# Reading a nanobody interface with a YlxP-like protein

Target, a YlxP-like protein from Marinococcus: MIGVVHVECMLYEASHLKQKRAVLQSVKTKLKQRNLSVAETDYQELWQRAALSIVNVHNEKAGAEKELQRAIHMIESYTEWEITSVHYEWL

Starting binder, a 116-residue nanobody: QVQLVESGGGLVRTGGSLRLSCAASGSSSGFLTMKWYRQAPGLQREWIATINSIGRVRYASSVEGRFTGSRENEETVYLYLNNLEPEDTAVYYCEVLDLYTGKTYWGQGTQVTVSS

A model of the two together, with the target as the first chain:
């Protein structure tokens, strides 16, 4: 079972390109520690937006769901941004 | 299915205060981002505040310092309206993003009227 969540975020200060990069690196490091793959999939040239895709492989859908929800929870703990949309895919 | 109920609106004089509430009943996930909007007659809806699933709040510049948002629990948020002016007269709406499903929901709104 492959679970994917696509997340879009807004970062609400116009001068925060360094902040965006720092937040993304921190998120990628923490997700890697949980055996999740993550990529920035759009808005690389914009500092006020981010699009992330997070992938988990699990033998049960419920396990993959739980890991993806934990990933979203961790993203929300960063005060620099707001999640504006989520979309799940199951392969 | 999530049902949203806004409450707490009413008539107040300039300089008064109100507390609005938004309750998202029927949400099994409890994993919600909740937003406040307002719409004055003849105008477009205006975003006011966002309260994310862990209680962090972000405000529109037009209300920052006068309005305060908070999360009581997984399904209920408040918006405290202080130092109200006649220009704050509007219907106030709550929008919910369910972070588990990706679905959004709107309430019916609550009327706030500020007299001079």
């Amino acid at each position: 079972m492959i679970g994917v969540v696509h997340v879009e975020c807004m970062l609400y200060e116009a001068s925060h390109l360094k902040q965006k990069r720092a937040v993304l690196q921190s998120v990628k490091t923490k997700l890697k520690q949980r055996n999740l793959s993550v990529a920035e999939t759009d808005y690389q040239e914009l500092w006020q937006r981010a699009a992330l895709s997070i992938v988990n492989v699990h033998n049960e859908k419920a396990g993959a769901e739980k890991e993806l929800q934990r990933a979203i929870h961790m993203i929300e703990s960063y005060t620099e941004w707001e999640i504006t949309s989520v979309h799940y895919e199951w392969l | 299915q999530v049902q949203l109920v806004e409450s707490g609106g009413g008539l107040v004089r300039t300089g008064g205060s109100l507390r609005l509430s938004c309750a998202a009943s029927g949400s099994s996930s409890g994993f919600l981002t909740m937003k406040w909007y307002r719409q004055a007659p003849g105008l477009q809806r205006e975003w006011i505040a966002t309260i994310n699933s862990i209680g962090r709040v972000r405000y529109a510049s037009s209300v920052e310092g006068r309005f305060t948002g908070s999360r009581e629990n997984e399904e209920t948020v408040y918006l405290y309206l202080n130092n109200l002016e006649p220009e704050d007269t509007a219907v106030y709406y709550c929008e919910v993003l369910d972070l588990y499903t990706g679905k959004t929901y709107w309430g019916q709104g609550t009327q706030v009227t500020v007299s001079s």

The target site joined a helical face (Q69, I72, H73, E76, S77), a strand (E82 to Y88) and loop residues such as Y12 and T79. Residues are numbered sequentially along each chain, with no antibody scheme. All structures were modelled, and all binding effects were predicted from them rather than measured.

Each variant carried two swaps in the binder and was compared with the incumbent, the best design so far.

## 1. L97->F and Y100->L

In the binder's CDR3, L97 packed on target T84 and Y100 on target Q69. Following these swaps, the binder was predicted to bind far more weakly, and the start remained the incumbent. No reliable pose emerged, leaving the cause open.

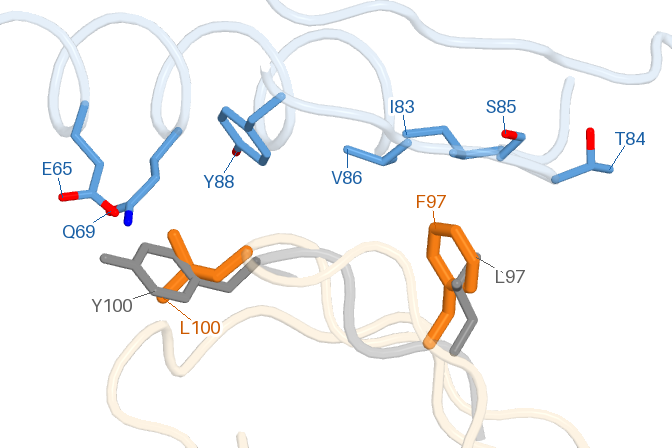
L97->F and Y100->L near target Q69 and T84, with old side chains gray, new ones orange and target residues blue. Each close-up shows one of several predicted models, with close polar atoms joined by dashes; the discussion ignores those that don't recur across predictions.

## 2. N52->D and Y100->F

N52, in CDR2, rested against target E76, and Y100 against target Q69. In prediction, this variant looked like a far worse binder than the incumbent. It had no dependable pose, but aspartate beside a glutamate could plausibly cause repulsion.

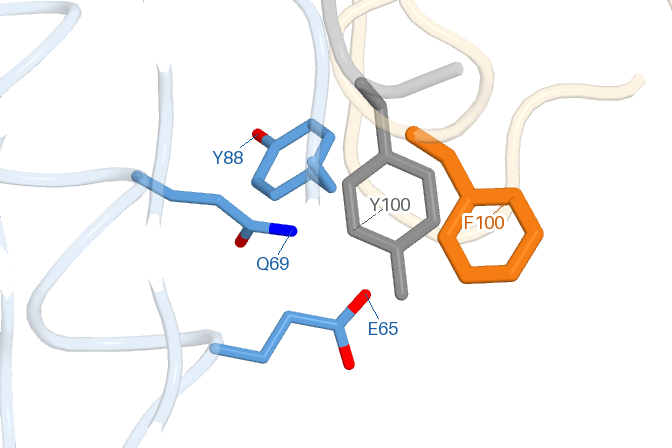
Y100->F near target E65, Q69 and Y88.

## 3. R56->Q and L99->K

CDR2's R56 grazed target T79. CDR3's L99 packed on target I83 and made a backbone hydrogen bond to target Y88. Against the incumbent, the pair likely lost heavily on predicted binding. Its placement was uncertain, though lysine may suit a hydrophobic contact poorly.

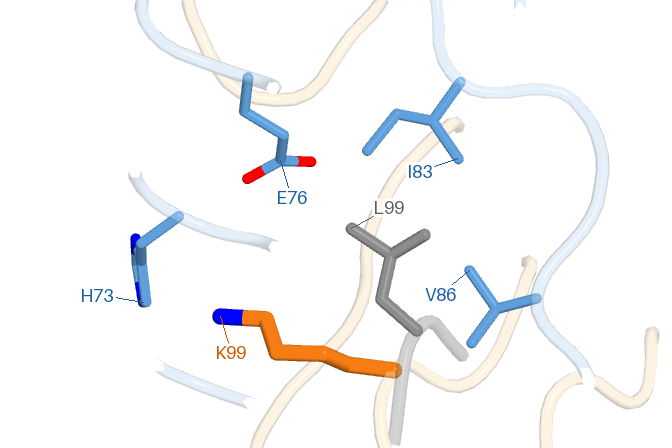
L99->K near target E76, I83 and V86.

## 4. L97->Q and Y100->K

These swaps put polar side chains where L97 met target T84 and Y100 met target Q69. In silico, affinity declined sharply relative to the incumbent. Without a trustworthy pose, contacts could not explain the drop.

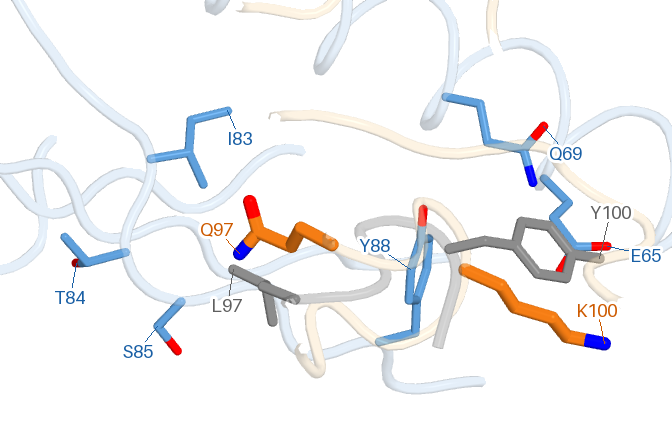
L97->Q and Y100->K near target Q69 and T84.

## 5. L97->F and L99->T

L97 lay on target T84, while L99 touched target I83 and Y88. Following these swaps, predicted binding was weaker, and neither was kept.

F97 spread along the target strand from I83 to V86, but T99 only brushed target I72, E76 and V86 and lacked the Y88 bond. Binder F31 also lost target I72, and binder T50 lost target E82. Broader strand packing apparently could not repay those losses.

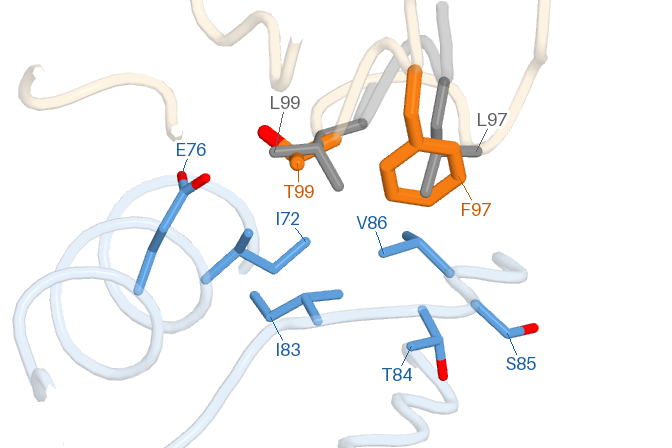
L97->F and L99->T near target I72, E76 and I83 to V86.

## 6. L99->S and G102->N

L99 engaged target I83 and Y88, and G102, also in CDR3, skimmed target V86. The variant looked far worse than the incumbent in predicted binding. No clear pose formed; serine may have been too small and polar to replace leucine.

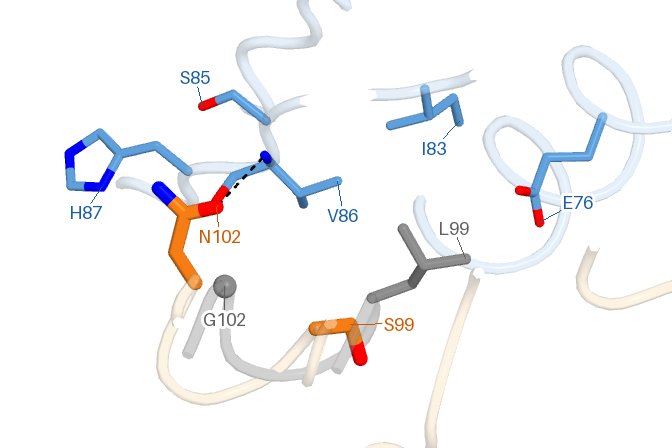
L99->S and G102->N near target I83 and V86.

## 7. L99->R and Y100->H

These CDR3 neighbours reached both parts of the site, L99 at target I83 and Y88, Y100 at target Q69. Against the incumbent, the pair was predicted to lose badly. The pose was unresolved, but arginine, like lysine, may have fitted poorly against target I83.

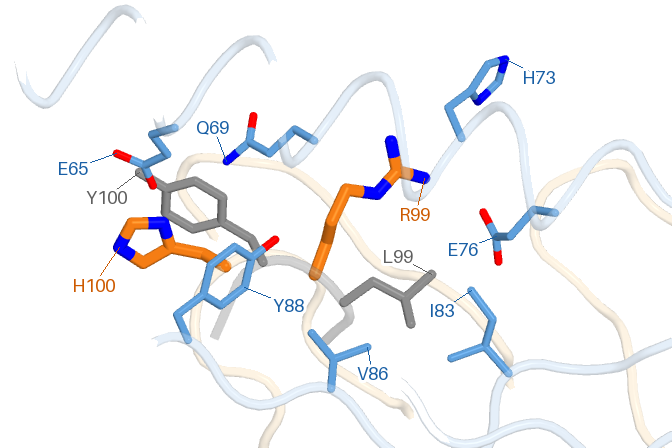
L99->R and Y100->H near target Q69, I83 and Y88.

## 8. T33->I and I54->Y

CDR1's T33 hydrogen-bonded to target E76, and CDR2's I54 packed on target H73, E76 and S77. In silico, affinity improved, and this variant became the incumbent.

I33 packed on target I83. Y54 kept the packing on target E76 and S77 and hydrogen-bonded to the backbone of target H73. Together these seemingly outweighed losing the T33 bond, binder K35's salt bridge to target E82 and binder L97's contact with target T84. Neither swap could be credited alone.

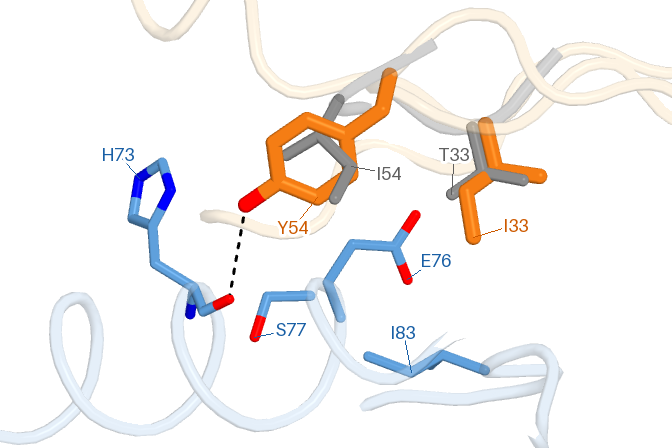
T33->I and I54->Y near target H73, E76, S77 and I83.

## 9. T50->E and G102->P

CDR2's T50 sat against target E82, while G102 lightly touched target V86 and Y88. Following the swaps, predicted binding was far weaker, so variant 8 stayed. No pose was reliable. Glutamate may have repelled target E82, or proline may have strained CDR3.

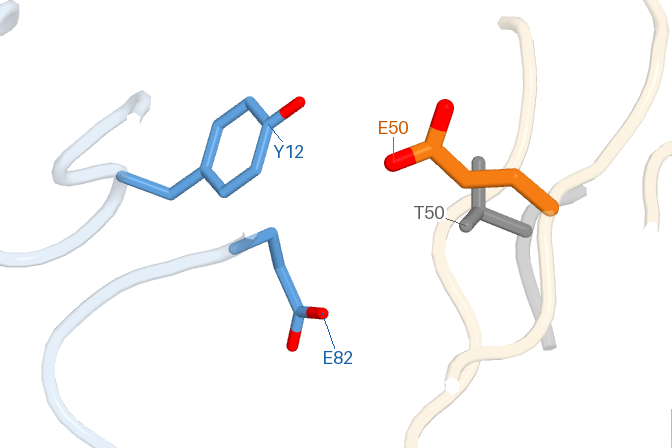
T50->E near target Y12 and E82.

## 10. L99->G and G102->K

In the incumbent, L99 packed on target I72, E76 and I83 and retained its Y88 bond; G102 grazed target V86 and Y88. This variant looked like a far worse binder in prediction. It lacked a settled pose, perhaps because glycine left nothing to bridge helix and strand.

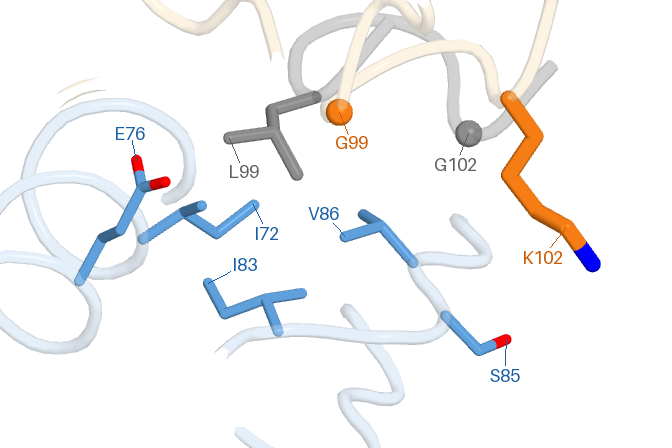
L99->G and G102->K near target I72, I83 and V86.

## 11. S28->T and Y100->G

CDR1's S28 had no persistent target contact. Y100 packed on target Q69 and H73 and hydrogen-bonded to H73. Against the incumbent, the pair likely won on predicted binding, and both swaps were carried forward.

T28 still made no lasting contact, and G100 only brushed target Q69 and Y88, so the contacts did not explain the gain. Glycine may have let CDR3 settle more comfortably, but its effect was not isolated.

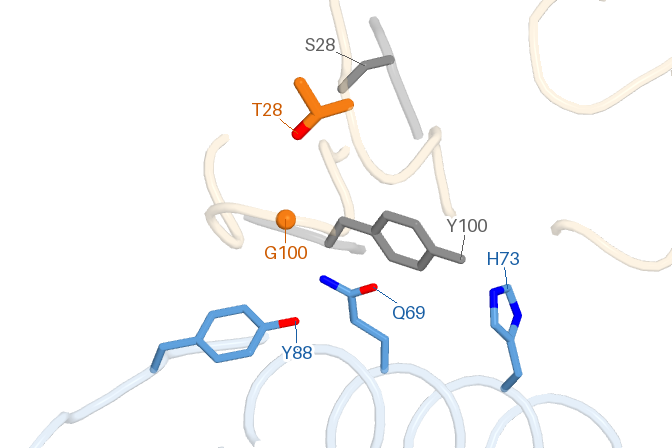
Y100->G and S28->T, with target Q69, H73 and Y88.

## 12. L97->G and G102->L

L97 now packed on target V86, and G102 skimmed target V86 and Y88. In silico, affinity fell far below that of the incumbent, variant 11. No convincing pose emerged; moving bulk from one position to the other may have disturbed the loop.

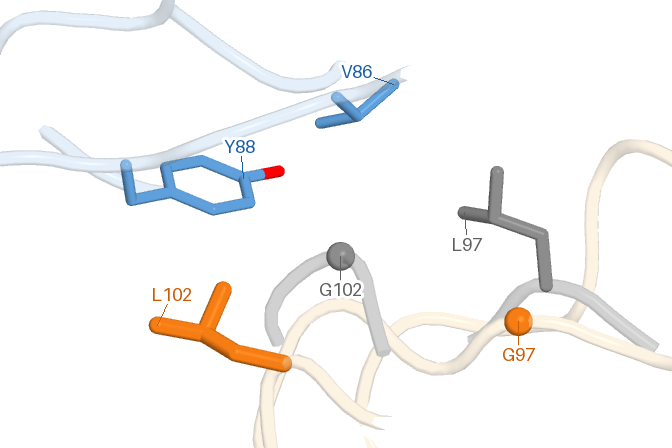
L97->G and G102->L laid onto the earlier design's pose, near target V86 and Y88.

## 13. L32->Y and R58->Y

CDR1's L32 packed on target I72, E76 and I83. CDR2's R58 lay against target Y12 and E82, hydrogen-bonding to the former and forming a salt bridge with the latter. Following these swaps, the binder was predicted to bind far more weakly. The pose was uncertain, but tyrosine could not supply arginine's charge and may have been too bulky at 32.

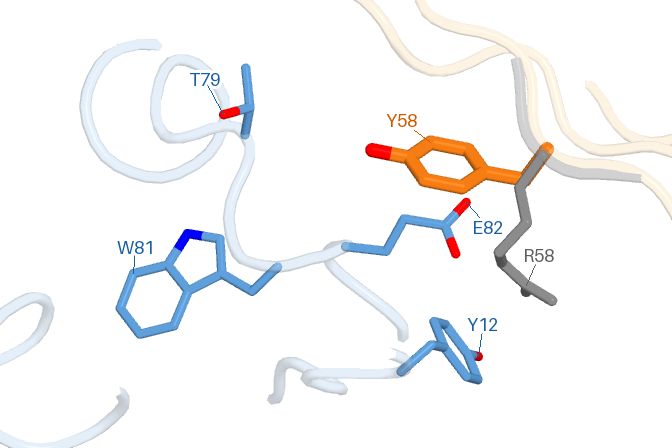
R58->Y laid onto the earlier design's pose, near target Y12 and E82.

## 14. I33->M and G102->S

Both residues made only glancing contacts, I33 with target E76 and I83, G102 with target V86 and Y88. The variant looked far worse than the incumbent in predicted binding.

M33 packed on target I83 and S102 grazed target V86, H87 and Y88, but binder L99 lost its backbone bond to Y88. A side chain at 102 may have shifted CDR3, although methionine could also have contributed.

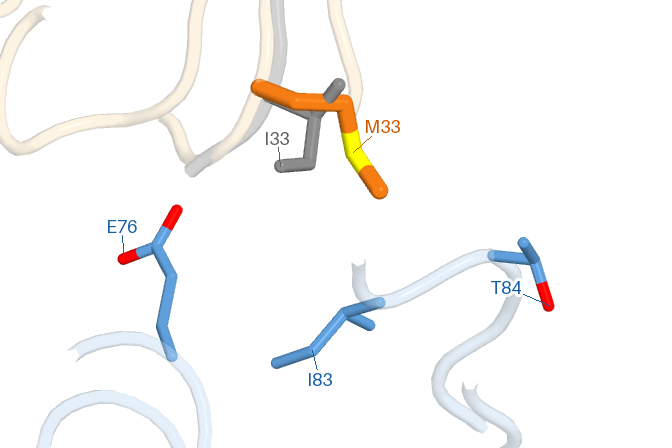
I33->M near target E76, I83 and T84.

## 15. F31->Y and M34->F

Neither CDR1 residue touched the target consistently in the incumbent. Against that design, the pair likely won on predicted binding and became the new incumbent.

Y31 packed on target Q69 and H73, while F34 made no steady contact. Binder I33 gained packing on target E76, and binder S53 a hydrogen bond to target H73. Tyrosine's polar tip may suit this polar helical face, though F34 could have helped by repositioning the loop.

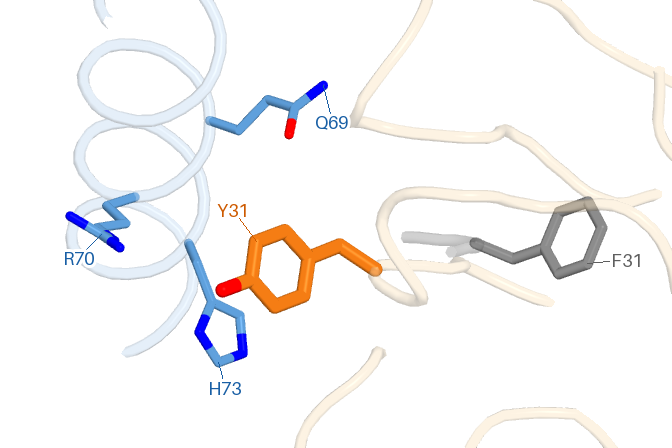
F31->Y near target Q69, R70 and H73.

## 16. N52->H and G100->W

N52 packed on target E76, and the backbone of G100 now hydrogen-bonded to target Q69. In silico, affinity declined steeply, and variant 15 stayed.

H52 hydrogen-bonded to target E82, and W100 packed on target Q69. Binder Y54's bond to the target backbone moved from H73 to E76, binder R58 gained a salt bridge to target E13, and binder L97 packed on target I83. However, binder Y31 lost target Q69 and binder S53 lost its bond to target H73. The larger residues probably disturbed the fit on the helix.

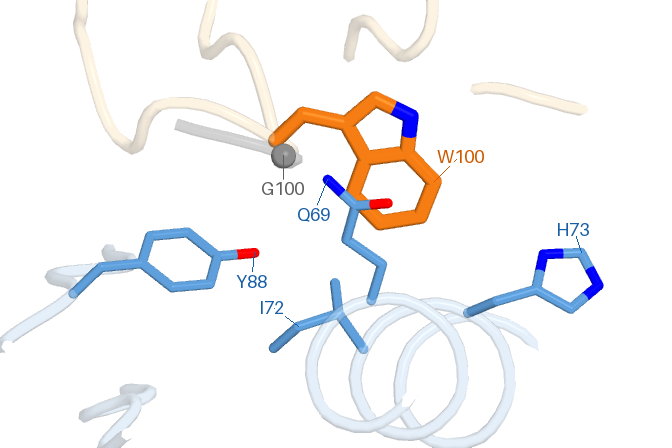
G100->W near target Q69, I72, H73 and Y88.

## 17. R58->N and G102->S

R58 held target Y12 and E82, while G102 brushed target V86 and Y88. Following these swaps, predicted binding was far weaker than the incumbent's.

N58 still packed on target Y12 but lacked the hydrogen bond and salt bridge. S102 bonded to the backbone of target V86, and both it and binder L99 packed there. Meanwhile, binder I33 and L99 lost packing on target E76, and binder S53 its bond to target H73. Strand contacts again seemed a poor trade for those lost.

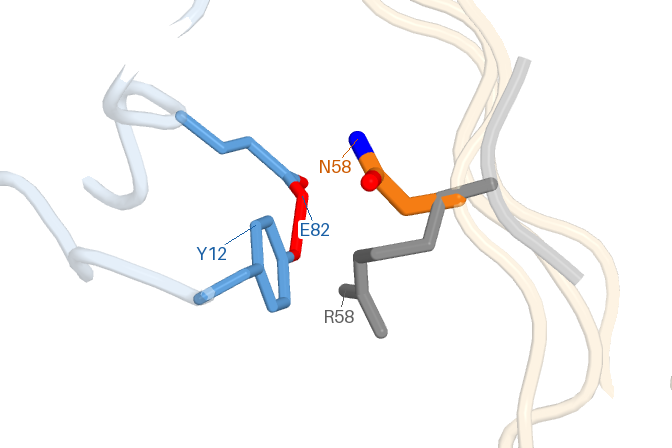
R58->N near target Y12 and E82.

## 18. L97->K and L99->A

L97 grazed target I83 to S85, while L99 packed on target I72, E76 and I83 and bonded to target Y88. In prediction, this variant looked like a far worse binder than the incumbent. It had no reliable pose; alanine probably could not fill leucine's space.

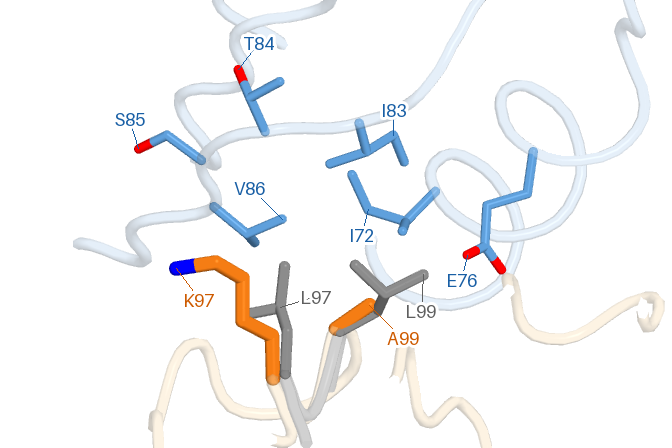
L97->K and L99->A near target I72, E76 and I83 to V86.

## What this target wants

The best design was variant 15, carrying S28->T, F31->Y, T33->I, M34->F, I54->Y and Y100->G. It was predicted to bind far better than the start, with a confidently modelled interface.

Final binder: QVQLVESGGGLVRTGGSLRLSCAASGSTSGYLIFKWYRQAPGLQREWIATINSYGRVRYASSVEGRFTGSRENEETVYLYLNNLEPEDTAVYYCEVLDLGTGKTYWGQGTQVTVSS

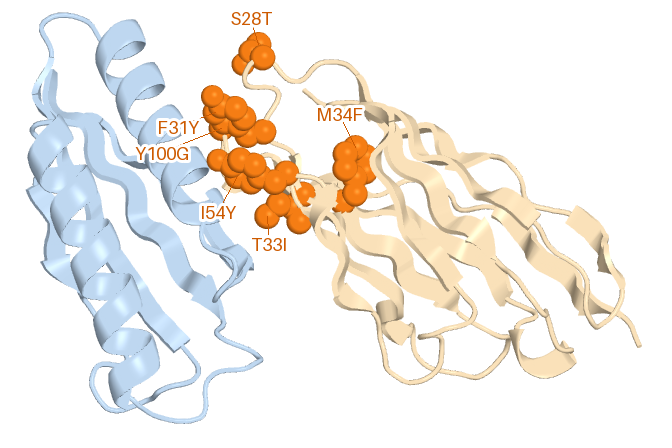
The final complex, target pale blue and binder pale orange, with side chains that differ from the start as orange spheres.

The predictions favored covering the target helix with binder tyrosines, Y31 on Q69 and H73, and Y54 on H73, E76 and S77. Small polar S53 hydrogen-bonded to target H73 and E76, while I33 and N52 packed on E76. Positively charged R58 paired with target E82 and Y12, supported by T50 on E82 and R56 at target Y78 and T79.

In CDR3, they favored hydrophobic L99 between target I72, E76 and I83, with its backbone bonded to target Y88, and glycine at 100, whose backbone reached target Q69.

Every variant that replaced binder L97, L99, G102, N52 or R58 was predicted to be worse, although paired swaps blurred individual blame. The predictions also argued against acidic side chains near target E76 or E82, and against gaining strand contacts at the expense of the helix.